# Reading an antibody interface with a U-box domain

The target is the U-box domain of U-box domain-containing protein 1 from Medicago truncatula.

Target sequence: NIPDEFRCPISLDLMRDPVIVSSGHTYDRISIAEWINSGHHTCPKSGQRLIHTALIPNYALKSLVHQWCYENNVK

Starting antibody Fv, numbered sequentially along each chain: VH: QVQLVQSGAEVKKPGASVKVSCKASGYSFNLFNYEWVRQAPRQGLEWMGEIKRNSDDTRLNQKFKDRVTMTRDTSTSTVYMELSSLRSEDTAVYYCARASKIVGADYWGQGTLVTVSS VL: DIVMTQTPLSLSVTPGQPASISCRSSQSLLDSDGDSRLYWYLHKPGQPPQLLIYEVSIRYSGVPDRFSGSGSGTDFTLKISRVEAEDVGVYYCMQNTQSPGTFGGGTKVEIK

Predicted structure:
Amino acid sequence: NIPDEFRCPISLDLMRDPVIVSSGHTYDRISIAEWINSGHHTCPKSGQRLIHTALIPNYALKSLVHQWCYENNVK
Amino acid sequence: QVQLVQSGAEVKKPGASVKVSCKASGYSFNLFNYEWVRQAPRQGLEWMGEIKRNSDDTRLNQKFKDRVTMTRDTSTSTVYMELSSLRSEDTAVYYCARASKIVGADYWGQGTLVTVSS
Amino acid sequence: DIVMTQTPLSLSVTPGQPASISCRSSQSLLDSDGDSRLYWYLHKPGQPPQLLIYEVSIRYSGVPDRFSGSGSGTDFTLKISRVEAEDVGVYYCMQNTQSPGTFGGGTKVEIK
């Protein structure tokens, strides 16, 4: 039901707050922040070491997810 | 620091039930699935099921479908696995683990020995 | 249920020598995205299992680079380039592409 491109690679749940990490992959903020908080400094999808832990909002994807939620009556 | 602490060892008779607890600390409890895996003496690991993040939904190994219940208590950051109608072959060490979909079970509890004997 | 078959059942390895463990699944583990939920765990005596490799080949944080995973479809391998004393234990492959999740039978690794 949820398009794969809108699902967080860590949880496979809908990304409410998509953020880009230094490897170029996008995750839901709460999931990747918890990964980092658990002591991990790698990209979960690729295994690459993250050169920094900044989480950059992916506004384009956030808009697409918001539009999909509206069209499908998802909160 | 991520930690999962399980309840202590139990000795049960055939036909009884056991409920094992797994208390989480050091992280956001609701962001993870929780899996249960057991190991009988001199045997390998066996997946029993999982309870999904942010819900009471479970995926259960059909081998145990009528006998296993998995629940969570968010207020105490604790997951539970209850196995009923115990048989001698249910003697095993039972492990809980937190899991995410891509990474799998990365943190495990210390294990709980359940012995079923007459 | 997907059956996971590991070989060998046990290995006795001289320290510093390589080790290789095979894991075969009864069905392809390749999902629609081209990924496989194939994991390797090490179970040391007196400890809970520990995650080594996820997604076939990605090392979990803190796992030494002497461990590597490879494979695709139904055929997967864990290699240890130089076995050390701390590597002793039982290694399990595990798939979670389909419910129920299933483990291989395990491979016991010992030092000669």

All structures and binding outcomes here are computed predictions, not measurements.

## The heavy loops around target I10 and D13

The first variant is heavy R53H + I102L. Heavy R53, in CDR-H2, hydrogen-bonds to target S11 and forms a salt bridge with D13. Heavy I102, in CDR-H3, rests against target P9 and K45 and pairs backbones with I10. With these replacements, the model suggests, the binder may well bind more avidly, and both are carried forward.

Heavy H53 hydrogen-bonds to target D13, while heavy L102 adds packing against target I10 and P44. Light E55 also gains a salt bridge to target K45. Leucine may fit this largely nonpolar patch better, but neither replacement can be credited alone.

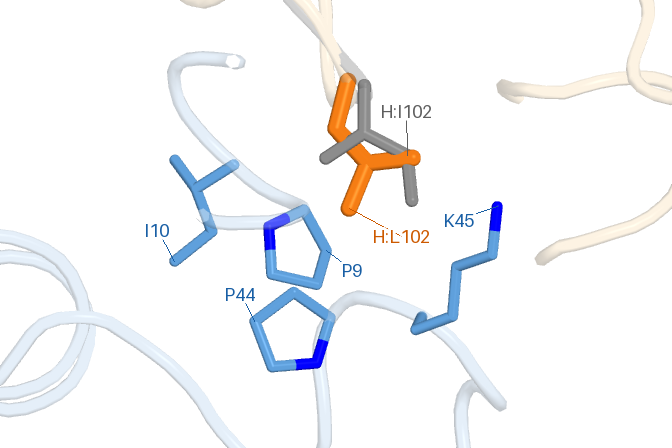
Heavy I102L beside target P9, I10, P44 and K45, with the old side chain gray, the new one orange and target residues blue. In every panel, a dashed line is a polar contact in that particular model; the discussion ignores those that don't recur across predictions.

## Target H40 and the interface edges

Light S61H changes a CDR-L2 serine that hydrogen-bonds to target H40. If it goes ahead, the best design so far is predicted to remain the better binder by far, so serine stays.

The histidine lies against target H40 but hydrogen-bonds to the backbone of G39 instead. Elsewhere, heavy V2 loses contact with target S38, and heavy S28 loses its hydrogen bonds to target E34. The ring may be too bulky to preserve the original fit.

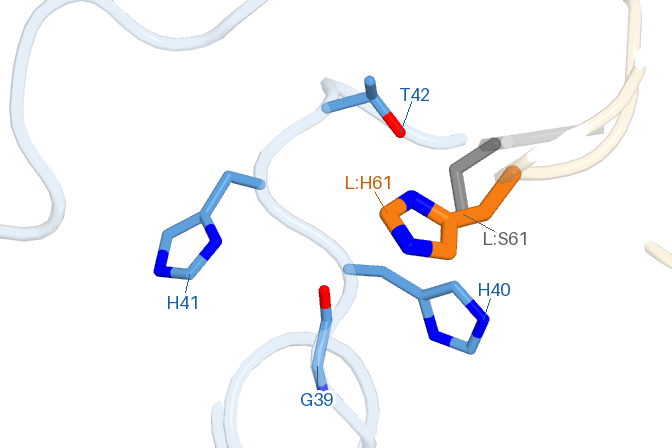
Light S61H with target G39, H40, H41 and T42.

Heavy D56G removes a CDR-H2 side chain with no steady target contact. In the model, this binder grips the target about the same, and the replacement is not kept.

Glycine makes no steady contact either, which probably explains the indifference. Heavy S100 gains contact with target I10, while heavy S28 again loses its bonds to target E34, suggesting that their loss alone need not be costly.

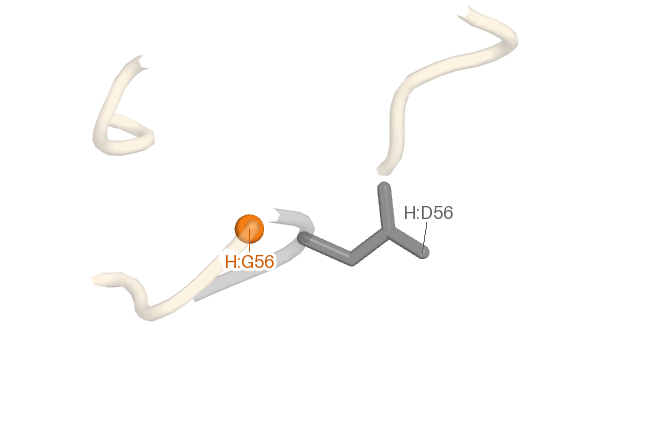
Heavy D56G, with no target residue near enough to draw.

Light D35K reverses the charge of a CDR-L1 residue that forms a salt bridge with target K45. The variant behaves, in the prediction, as a binder equivalent to the best design so far, which keeps its aspartate.

The new lysine puts a positive charge near target K45, and heavy L102 loses contact with that residue. Flexible lysines may be able to ease their repulsion, and light E55 still offers an acidic partner.

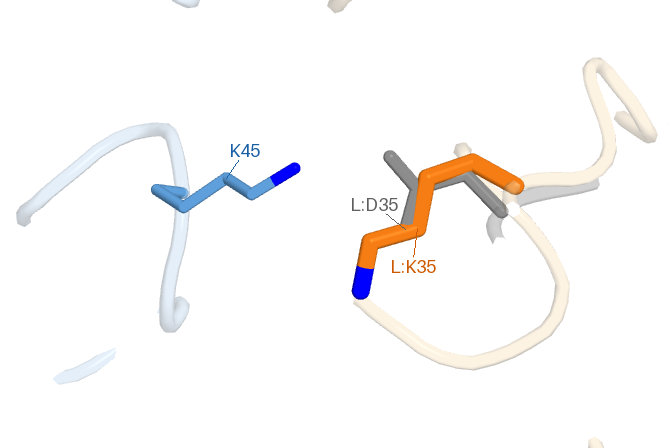
Light D35K with target K45.

Light Y60T + S61H changes neighbouring residues. Light Y60 lies against target W35 and H40, and both light Y60 and S61 hydrogen-bond to that histidine. Computed against the best design so far, the outcome is negative for binding, and the pair is dropped.

Light T60 only grazes target H40. Light H61 contacts target G39, H40 and H41, again bonding to the G39 backbone. Lost aromatic packing plausibly hurts, despite a new hydrogen bond from heavy D106 to target H40, but the tyrosine replacement is not tested alone.

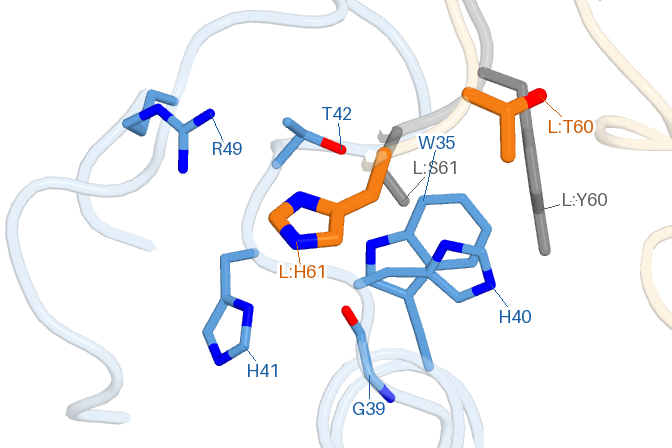
Light Y60T + S61H with target W35, G39, H40, H41, T42 and R49.

Light S61T adds a methyl group to the serine that bonds to target H40. With it in place, predicted binding is stronger than for the best design so far, and it is carried forward.

Threonine keeps the hydrogen bond and also nestles against target H40, with no contact changes elsewhere. Unlike histidine, it seems to add useful surface while preserving a well-placed hydroxyl.

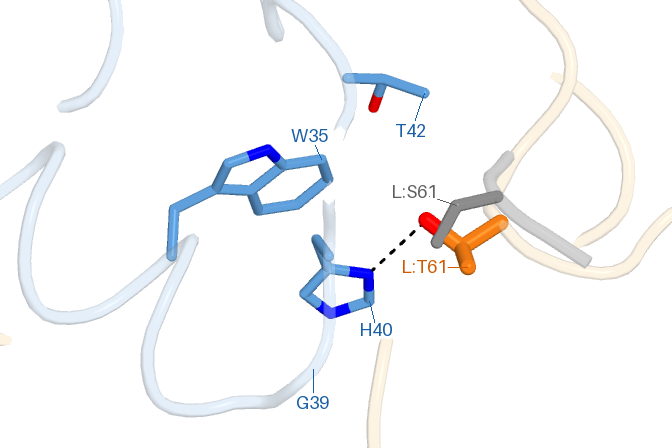
Light S61T with target W35, G39, H40 and T42.

## Beside target E34 and the loop from P44 to G47

Heavy Y27H replaces a CDR-H1 tyrosine that only brushes target E34. By prediction, the binder may well bind just as before, and tyrosine stays.

Histidine makes equally marginal contact, so this position probably contributes little. A salt bridge appears between light D33 and target R7 without evident benefit.

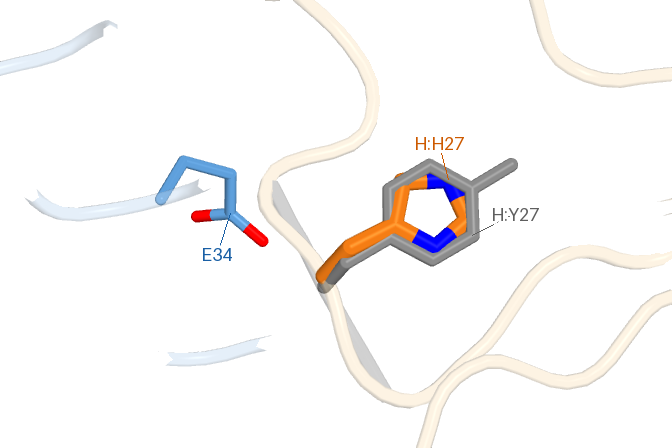
Heavy Y27H with target E34.

Light I58Q alters a CDR-L2 residue resting against target K45 and S46. If it goes ahead, the best design so far is expected to be the better binder, so it is set aside.

Glutamine retains contact with target S46 and bonds to the G47 backbone, but leaves K45. Among other shifts, heavy H53 loses its bond to target D13. Accommodating a longer polar side chain may cost more than its hydrogen bond repays.

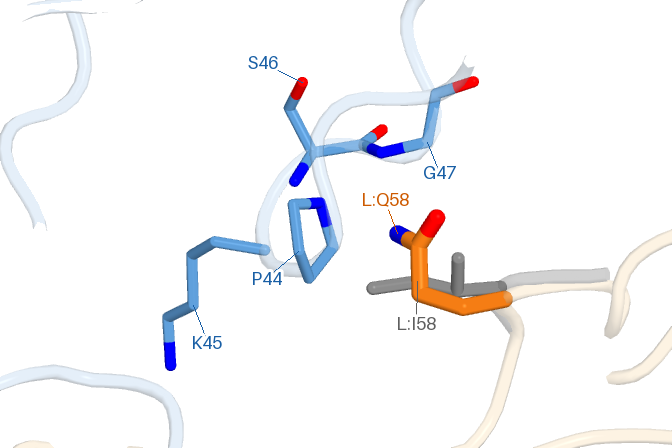
Light I58Q with target P44, K45, S46 and G47.

Light I58T puts a smaller residue at the same contact with target K45 and S46. This binder is modelled to grip the target about the same, and isoleucine is retained.

Threonine merely skims target P44 through G47. Close packing here therefore looks dispensable, and glutamine's penalty more likely comes from what it introduces than from what it removes.

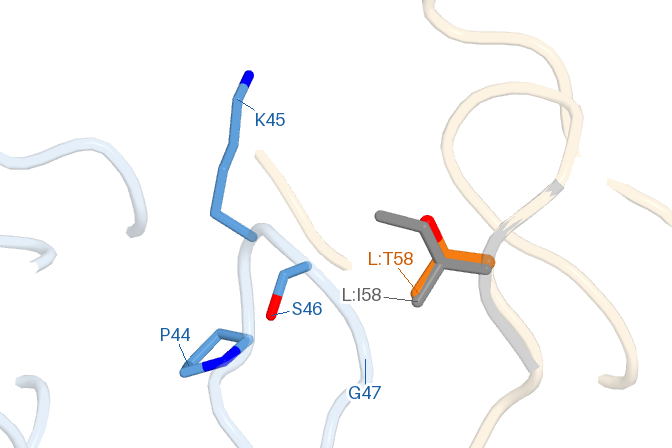
Light I58T with target P44, K45, S46 and G47.

## CDR-H3 and the light chain near target D4

Heavy L102V shortens the leucine that contacts target P9, I10, P44 and K45 and pairs backbones with I10. The variant behaves as a severely compromised binder in the model and is discarded.

Valine keeps the backbone bond and touches target P9, I10 and L12, but no longer reaches P44 or K45. Neighbouring heavy K101 loses its backbone bond to target I10. Valine appears too short to span both target loops.

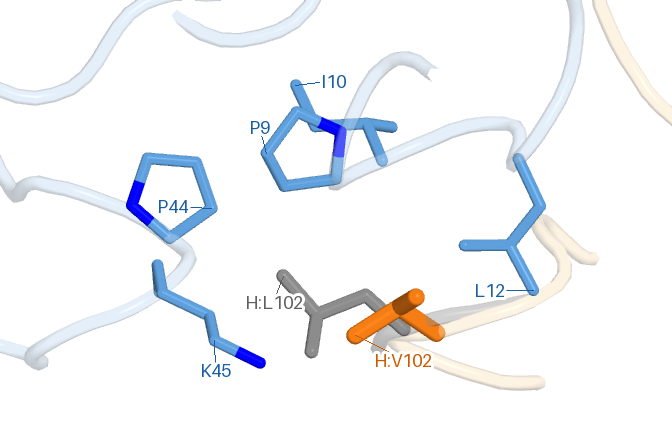
Heavy L102V with target P9, I10, L12, P44 and K45.

Heavy K101I replaces a lysine that lies along target S11 and L12 and pairs backbones with I10. Computed against the best design so far, the outcome is strongly negative for binding, so lysine stays.

Isoleucine keeps the backbone bond and the contact with target L12, but loses S11. Heavy L102 loses its backbone bond to target I10, and light E55 its salt bridge to target K45. Branching close to the backbone may distort the loop's fit.

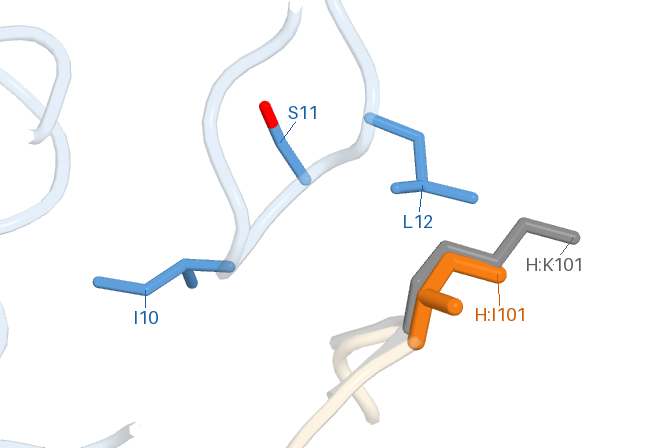
Heavy K101I with target I10, S11 and L12.

Light D33K reverses a negative charge in CDR-L1 that sits near the similarly charged target D4. With it in place, predicted binding is slightly stronger than for the best design so far, and it is carried forward.

Lysine rests against target D4 without a salt bridge in this model. Relief of charge repulsion is the likely source of the small gain.

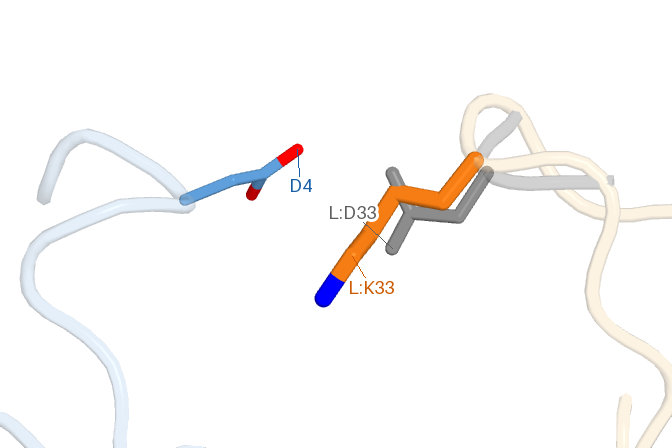
Light D33K with target D4.

Heavy K101R exchanges one positive residue for another where lysine meets target I10, S11 and L12. This binder is predicted to grip the target worse, and the replacement is dropped.

Arginine preserves the local contacts, so they do not explain the result. Its larger tip may shift the surrounding fit: heavy R98 loses its bond to target S38 and light I58 leaves target K45, although light K33 gains a salt bridge to target D4.

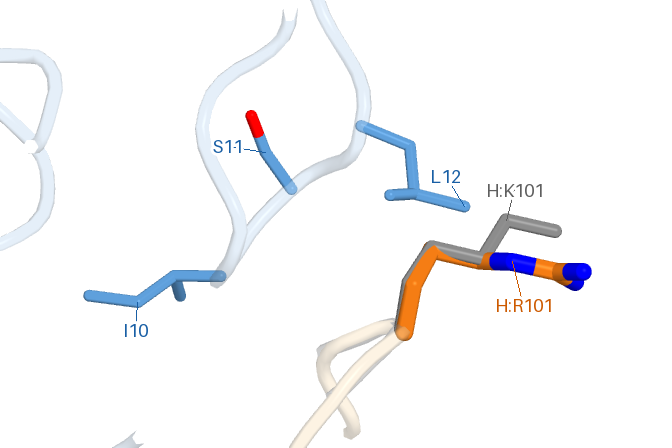
Heavy K101R with target I10, S11 and L12.

Heavy L102W enlarges the side chain seated among target P9, I10, P44 and K45. In the prediction, the variant behaves as a much poorer binder, so leucine remains.

Tryptophan keeps those contacts and adds a hydrogen bond to the target P44 backbone. However, light D35 and E55 lose their salt bridges to target K45, and heavy H53 its bond to target D13. The large ring probably crowds the site.

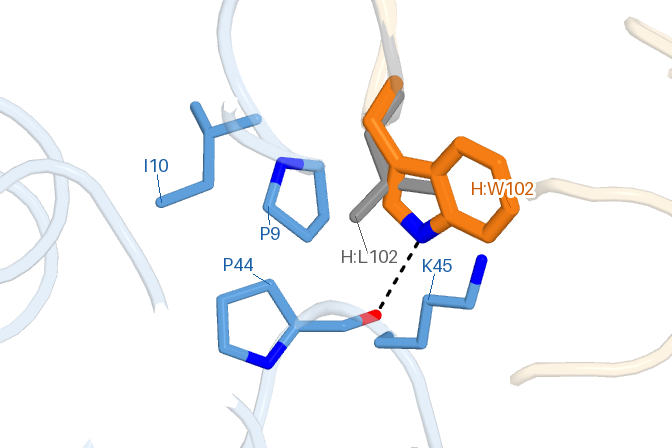
Heavy L102W with target P9, I10, P44 and K45.

## The whole interface

The best design overall combines heavy R53H + I102L with light D33K + S61T. It is predicted to bind far better than the starting antibody, with a confidently modelled interface.

Final sequence: VH: QVQLVQSGAEVKKPGASVKVSCKASGYSFNLFNYEWVRQAPRQGLEWMGEIKHNSDDTRLNQKFKDRVTMTRDTSTSTVYMELSSLRSEDTAVYYCARASKLVGADYWGQGTLVTVSS VL: DIVMTQTPLSLSVTPGQPASISCRSSQSLLDSKGDSRLYWYLHKPGQPPQLLIYEVSIRYTGVPDRFSGSGSGTDFTLKISRVEAEDVGVYYCMQNTQSPGTFGGGTKVEIK

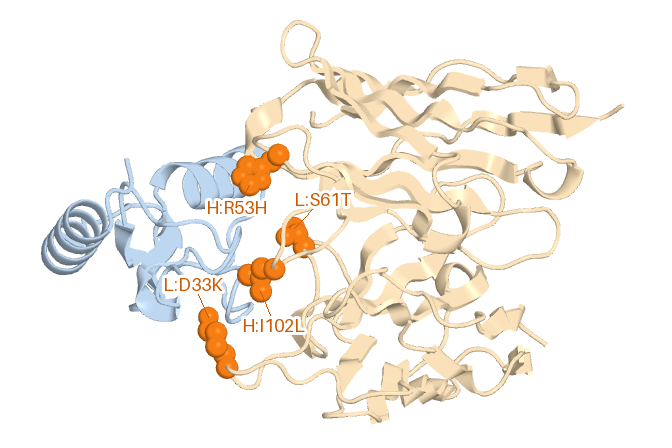
The final complex, with the target pale blue, the binder pale orange and side chains that differ from the start as orange spheres.

The predictions favor a CDR-H3 that pairs backbones with target I10, using lysine at heavy 101 and leucine at heavy 102 to reach across to target P44 and K45. Around target W35 and H40, they favor keeping the aromatic light Y60 beside a small hydroxyl-bearing residue at light 61, preferably threonine. The favored design also offers heavy H53 to target D13 and acidic light E55 to target K45, and gains slightly from lysine at light 33 near target D4.

Heavy 27, heavy 56 and light 35 tolerate the replacements tried, and light 58 accepts threonine. The predictions disfavor valine or tryptophan at heavy 102, isoleucine or arginine at heavy 101, histidine at light 61 and glutamine at light 58, even where the new side chain offers a hydrogen bond of its own.